The starting design is an 87-residue minibinder that lays its β-strands against the helices of a DUF721 domain-containing protein from Bacteroidota.

Target sequence: MEHNLKDSIKAFLKANNLEEKLMEVRIKACWEKLMGNGITQHTTSIVLRNGKLYLTFDSAALKQELTYSKSKVIEMMNKDLGEEAVNEIIIR

Starting design: SFTKDGVTIDWSNVRIRDRDDDFDVRAEFRLTDRRGRTRRYEFVMTLRNNRLRVRITRIYPSGSRRVVRDRTFDIDDWPDEILNIVV

Folding the sequences together gives this model.
Amino acid sequence: MEHNLKDSIKAFLKANNLEEKLMEVRIKACWEKLMGNGITQHTTSIVLRNGKLYLTFDSAALKQELTYSKSKVIEMMNKDLGEEAVNEIIIR
Amino acid sequence: SFTKDGVTIDWSNVRIRDRDDDFDVRAEFRLTDRRGRTRRYEFVMTLRNNRLRVRITRIYPSGSRRVVRDRTFDIDDWPDEILNIVV
Repeated sequence: MEHNLKDSIKAFLKANNLEEKLMEVRIKACWEKLMGNGITQHTTSIVLRNGKLYLTFDSAALKQELTYSKSKVIEMMNKDLGEEAVNEIIIR
Repeated sequence: SFTKDGVTIDWSNVRIRDRDDDFDVRAEFRLTDRRGRTRRYEFVMTLRNNRLRVRITRIYPSGSRRVVRDRTFDIDDWPDEILNIVV
């Protein structure tokens, strides 16, 4: 008799505050894939908290450009992630 | 504690090492079947370079151990079937 452990493992990860950590790592990989090396090299922090994606950049030009593209970036990221993981982008 | 289809899973002895983009999780779980029989397992999950490795080891009353699953997959690919164990 076989038993699938996926749901128990997911519940375990959630109970130990690792589910958001895993999503944050997935988001970092998604960012690199969608934005490319140039933008990723200038992205100094990526933090996910309660559906809000906090980004910092070491380029004022990039910061300005991304501010005007927030809704498109959210759409592309959630499509690639396969779920509504990001609800808002906050550029610091 | 988690129960599905009459099978109960209880986690214990949890140890987590968390770093920026990596982590190590070690824990034990007990699986109790519908008849009340219990089996012990060690669960090890490591995240390295966006790759997840999951190792599940059965721990027998004698103290001997048998790896029942050892799989590595992409963090985006949580395949359902790879996490099946024989009870």

Every structure and outcome here is a computational prediction, not an assay result.

The binder's last strand pairs with the target's N-terminal strand. Binder Trp11, Val14, Val25, Ala27 and Phe43 surround target Phe12, while the loop carrying binder Ile75 and Trp78 lies across the helices.

Q: The first variant makes two binder edits, Leu52Ser and Asp76Glu. Leu52, on a strand, grazes target Leu22, and Asp76, in a loop, forms a salt bridge with target Arg26. What happens?

A: Predicted affinity hardly changes, so the starting design remains the parent sequence. Ser52 has no lasting contact, and Glu76 gives up the bridge, only brushing target Lys33. That bridge appears dispensable.

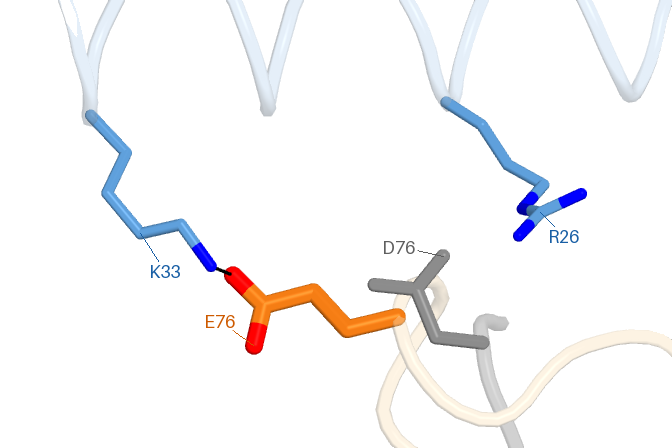
Asp76Glu is shown near target Arg26 and Lys33, with the old side chain gray, the new one orange and target residues blue. Throughout, dashed lines are the polar contacts of just the one model drawn; the discussion ignores those that don't recur across predictions.

Q: Binder loop residue Asn50 lightly touches target Val25 and Ala29. What does Asn50Ser do?

A: The variant ties in silico and is set aside. The shorter serine grazes only target Val25, probably too marginal a change to matter.

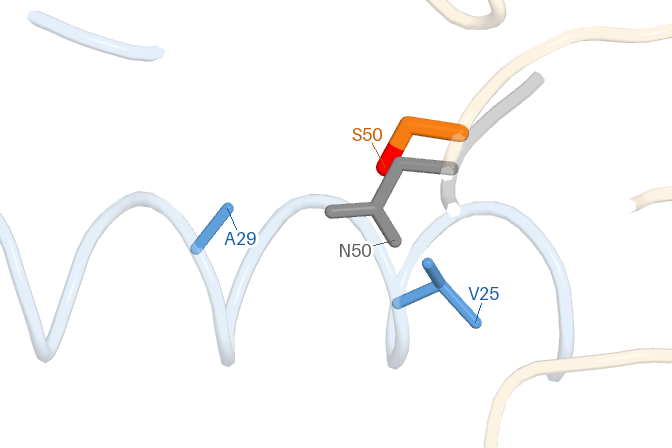
Asn50Ser is shown with target Val25 and Ala29.

Q: On the binder's strands, Asp18 forms a salt bridge with target Lys21, while Asn84 lies against target Glu2 and hydrogen-bonds to target Asn4. How does Asp18Glu with Asn84Phe fare?

A: It is level by the score, and the parent sequence stays. Glu18 rests against target Leu18 instead, and Phe84 keeps the old neighbours without the hydrogen bond.

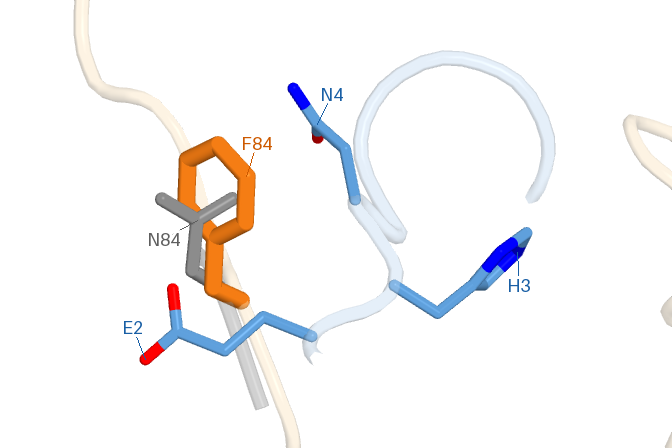
Asn84Phe appears beside target Glu2, His3 and Asn4.

Q: Asp18Ile replaces that same partner of target Lys21, and Ile82Pro changes a loop residue with no lasting target contact. What follows?

A: The modelled interface improves, and both edits enter the parent sequence. Ile18 lies against target Leu18 and Lys21, while Pro82 skims target Asn4 and Lys6. Isoleucine may suit the hydrocarbon parts of its neighbours, and proline may stiffen the loop, but this variant cannot separate the two.

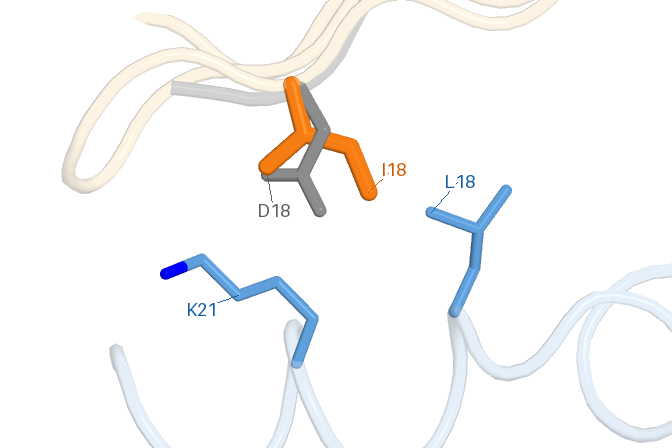
Asp18Ile is shown with target Leu18 and Lys21.

Q: Binder strand residue Val7 touches target His3, and loop residue Glu81 has a backbone hydrogen bond with target Lys6. What about Val7Phe with Glu81Gln?

A: Predicted affinity holds steady, and neither edit is kept. Phe7 also reaches target Met1, and Gln81 retains the backbone bond. Binder Trp11 loses its hydrogen bond to target Ser8, possibly offsetting the added contact.

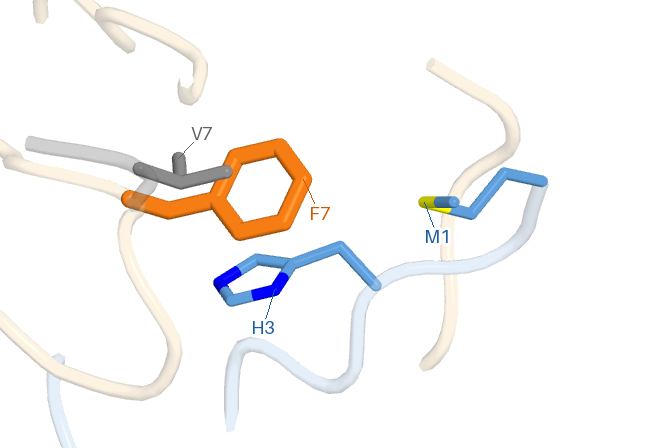
Val7Phe appears with target Met1 and His3.

Q: Binder loop residue Pro79 touches target Arg26 and has a backbone hydrogen bond with target Lys10. Asn84 still lies against target Glu2 and Asn4. What do Pro79Arg and Asn84Tyr bring?

A: The modelled interface is about as good, so the parent sequence stands. Tyr84 keeps the same neighbours. Arg79 gains a salt bridge to target Glu19 but sits near the positive target Lys10, so attraction and repulsion may cancel.

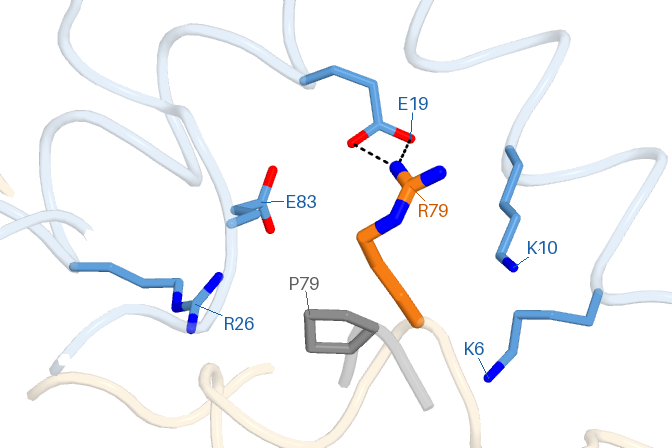
Pro79Arg is shown among target Lys6, Lys10, Glu19, Arg26 and Glu83.

Q: In the same loop, Asp76 pairs with the charge of target Arg26, while Asp77 has no persistent partner. How does Asp76Ile with Asp77His compare?

A: It outperforms in silico and becomes the parent sequence. Ile76 makes a backbone hydrogen bond with target Arg26 and nestles among target Ala29, Cys30, Lys33, Asp80 and Leu81. His77 grazes target Lys33 and Asp80. Covering this partly nonpolar patch is a plausible cause, though removing negative charge near target Asp80 could also help, and neither edit is tested alone.

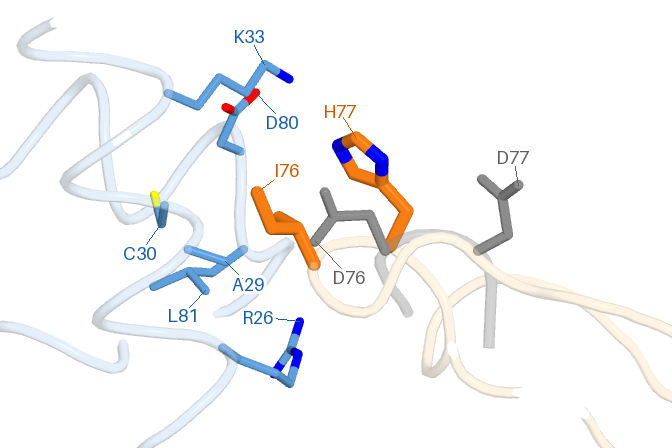
Asp76Ile and Asp77His appear with target Arg26, Ala29, Cys30, Lys33, Asp80 and Leu81.

Q: Binder Ile18 touches target Leu18 and Lys21. What if Ile18Glu puts a charge there?

A: Predicted affinity is much the same, and isoleucine stays. Glu18 retains only the Leu18 contact. The position apparently need not be hydrophobic, which hints that Ile82Pro contributes to the earlier gain.

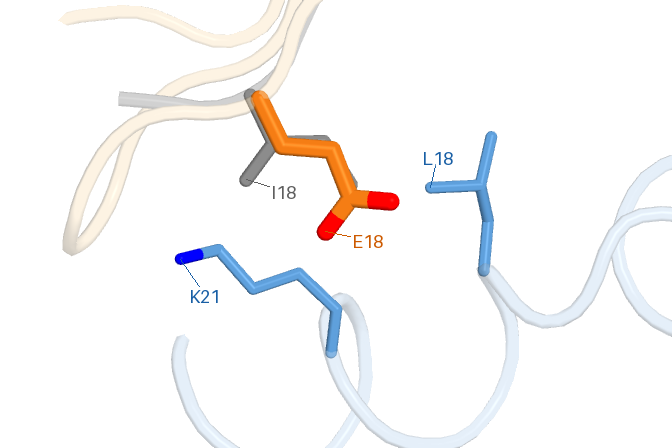
Ile18Glu is shown with target Leu18 and Lys21.

Q: What does Asn84Asp do, where the binder's last strand meets target Glu2 and Asn4?

A: The result is a draw by the score, and the edit is dropped. Asp84 hydrogen-bonds to the backbone of target Asn4 but approaches the like charge of target Glu2. Strand pairing relies on backbone atoms, which may explain this position's tolerance.

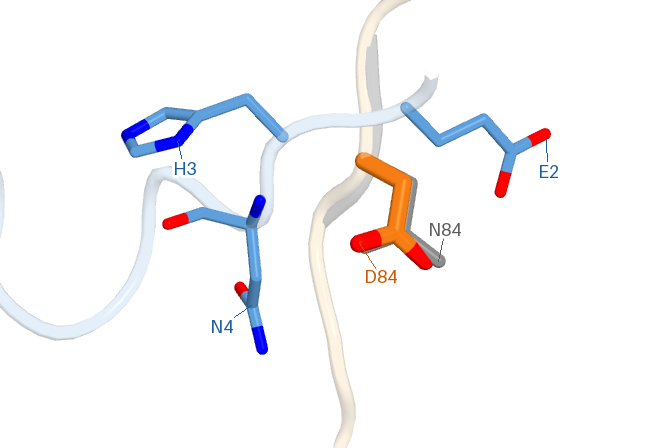
Asn84Asp appears beside target Glu2, His3 and Asn4.

Q: Binder loop residue Trp78 contacts target Lys6, Ile9, Leu13 and Leu22. What happens when Trp78Phe accompanies Asn84Asp?

A: Predicted affinity decreases, and the parent sequence is retained. Of those neighbours Phe78 keeps only Leu22, and its backbone hydrogen bond moves from target Lys6 to Arg26. Since Asn84Asp alone is neutral, the likely cause is a ring too small to span this hydrophobic surface.

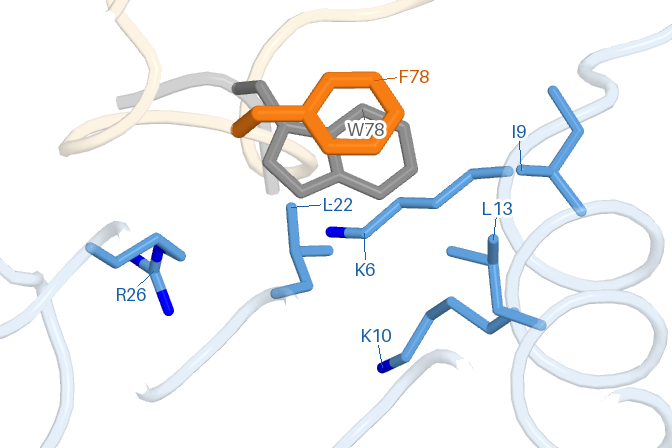
Trp78Phe is shown among target Lys6, Ile9, Lys10, Leu13, Leu22 and Arg26.

Q: Binder strand residue Val25 touches target Phe12, and loop residue Ile75 touches target Leu22 and Arg26. Where do Val25Arg and Ile75Val lead?

A: The modelled interface deteriorates sharply, and both edits are discarded. Arg25 extends to target Asn16 and Leu18, and Val75 trades target Leu22 for target Val25. The binder shifts, its Phe2 leaving target Asp7 and Ser8. A long, charged side chain may disrupt the nonpolar cluster around target Phe12, although the smaller Val75 could share the blame.

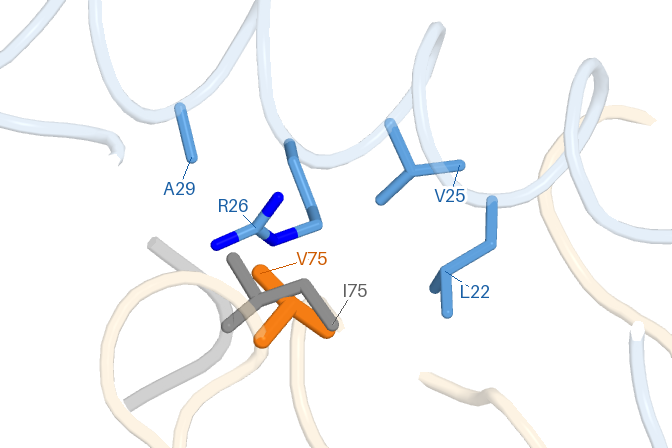
Ile75Val appears with target Leu22, Val25, Arg26 and Ala29.

Q: On the binder's strands, Val7 meets target His3, and Ile16 meets target Asn16 and Leu18. How does Val7His with Ile16Leu do?

A: It matches the parent sequence in silico without replacing it. His7 keeps its partner, and Leu16 touches its pair more faintly, suggesting some latitude at both sites.

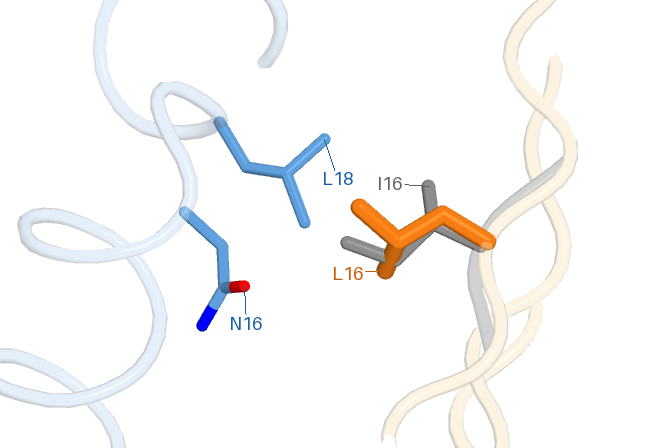
Ile16Leu is shown with target Asn16 and Leu18.

Q: Binder Pro79 still contacts target Lys10 and Arg26. What is the effect of Pro79Tyr?

A: This variant is expected to be a weaker binder, so proline stays. Tyr79 keeps the backbone bond and leans on target Lys10, leaving Arg26. That loss alone does not explain the result, because the neutral variant with Arg79 shares it. Perhaps arginine's salt bridge compensates where tyrosine cannot, though that variant differs elsewhere too.

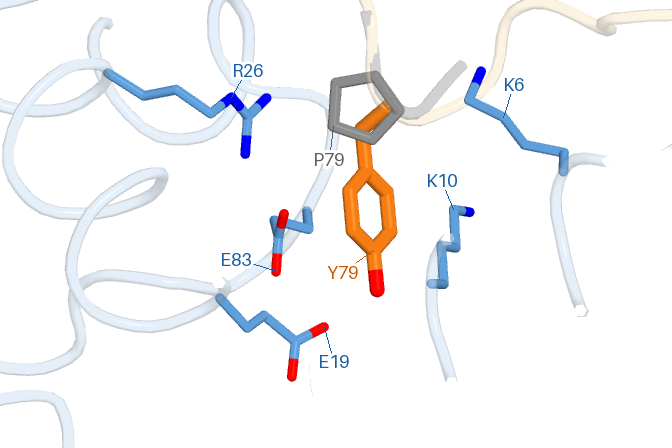
Pro79Tyr appears among target Lys6, Lys10, Glu19, Arg26 and Glu83.

Q: Binder strand residue Phe23 rests against target Leu22. What comes of Phe23Trp?

A: Predicted affinity barely moves, and the edit is not kept. Trp23 additionally reaches target Leu18 and Lys21, but binder Ile18 and Asp20 lose their contacts with that lysine. The larger ring seems to gain at its neighbours' expense.

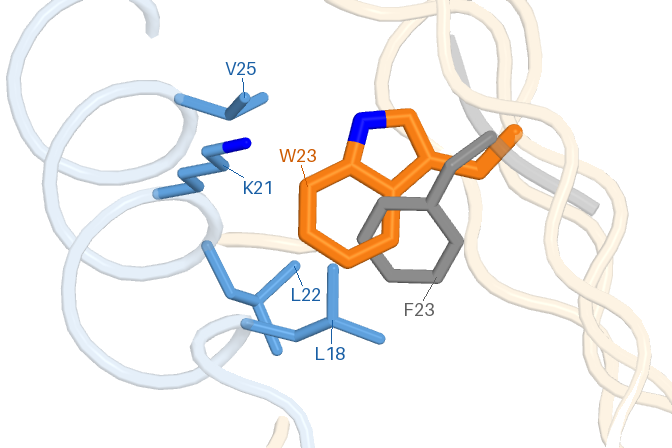
Phe23Trp is shown with target Leu18, Lys21, Leu22 and Val25.

Q: Binder strand residue Ala27 touches target Phe12, and loop residue Arg34 skims target Met1. What about Ala27Gly with Arg34Glu?

A: They are equivalent by the score, leaving the parent sequence unchanged. Neither new residue holds a target contact, so the old ones probably contribute little.

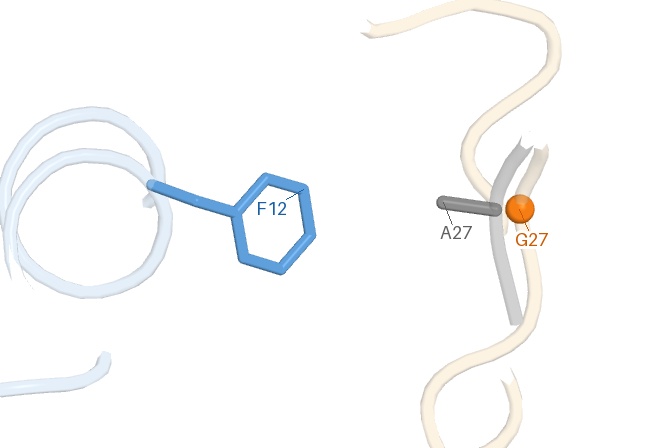
Ala27Gly appears beside target Phe12.

Q: Phe23Ile swaps the ring beside target Leu22 for a branched aliphatic side chain. How does it compare?

A: Predicted affinity increases, and the edit is kept. Ile23 contacts target Lys21 and Leu22, while binder Ile75 and Trp78 lose touch with that leucine. The contacts offer no clear explanation, though isoleucine's preference for β-strands may help.

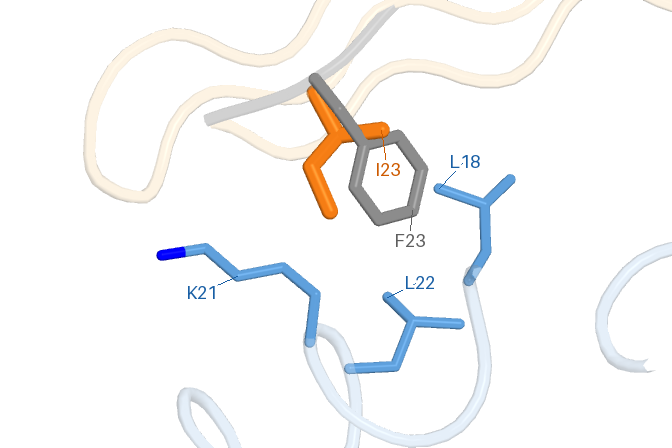
Phe23Ile is shown with target Leu18, Lys21 and Leu22.

The best design in the series carries Asp18Ile, Phe23Ile, Asp76Ile, Asp77His and Ile82Pro. It is far superior to the start by the score, and its interface is confidently predicted.

Final sequence: SFTKDGVTIDWSNVRIRIRDDDIDVRAEFRLTDRRGRTRRYEFVMTLRNNRLRVRITRIYPSGSRRVVRDRTFDIIHWPDEPLNIVV

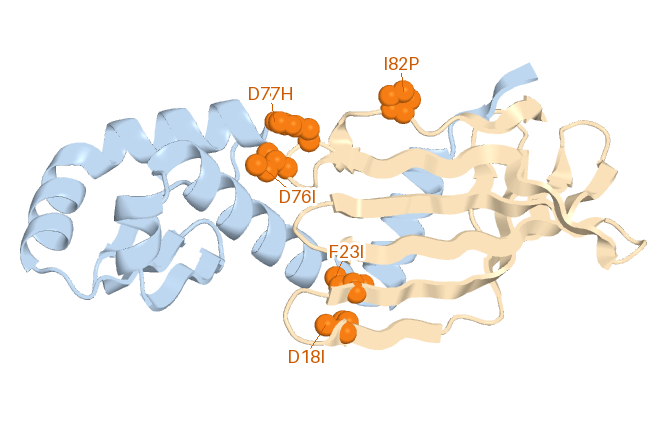
The whole final complex shows the target in pale blue and the binder in pale orange, with side chains that differ from the start as orange spheres.

The predictions favor a binder that pairs its backbone with the target's N-terminus, through Leu83, Ile85 and Val87, and presents a nonpolar face to the helices. That face includes binder Trp11, Val25 and Phe43 around target Phe12, and a large tryptophan at binder position 78 over target Ile9 and Leu13. They also favor isoleucine at 23, proline at 79, Ile18 together with Pro82, and a hydrophobic Ile76 near target Ala29, Cys30 and Leu81, accompanied by His77, which hydrogen-bonds to target Asp80 in the final model.

Binder positions 7, 18 and 84 accept varied chemistry, and salt bridges from 18 and 76 appear expendable. The models argue against shrinking Trp78 to phenylalanine, placing tyrosine at 79, or combining arginine at 25 with valine at 75.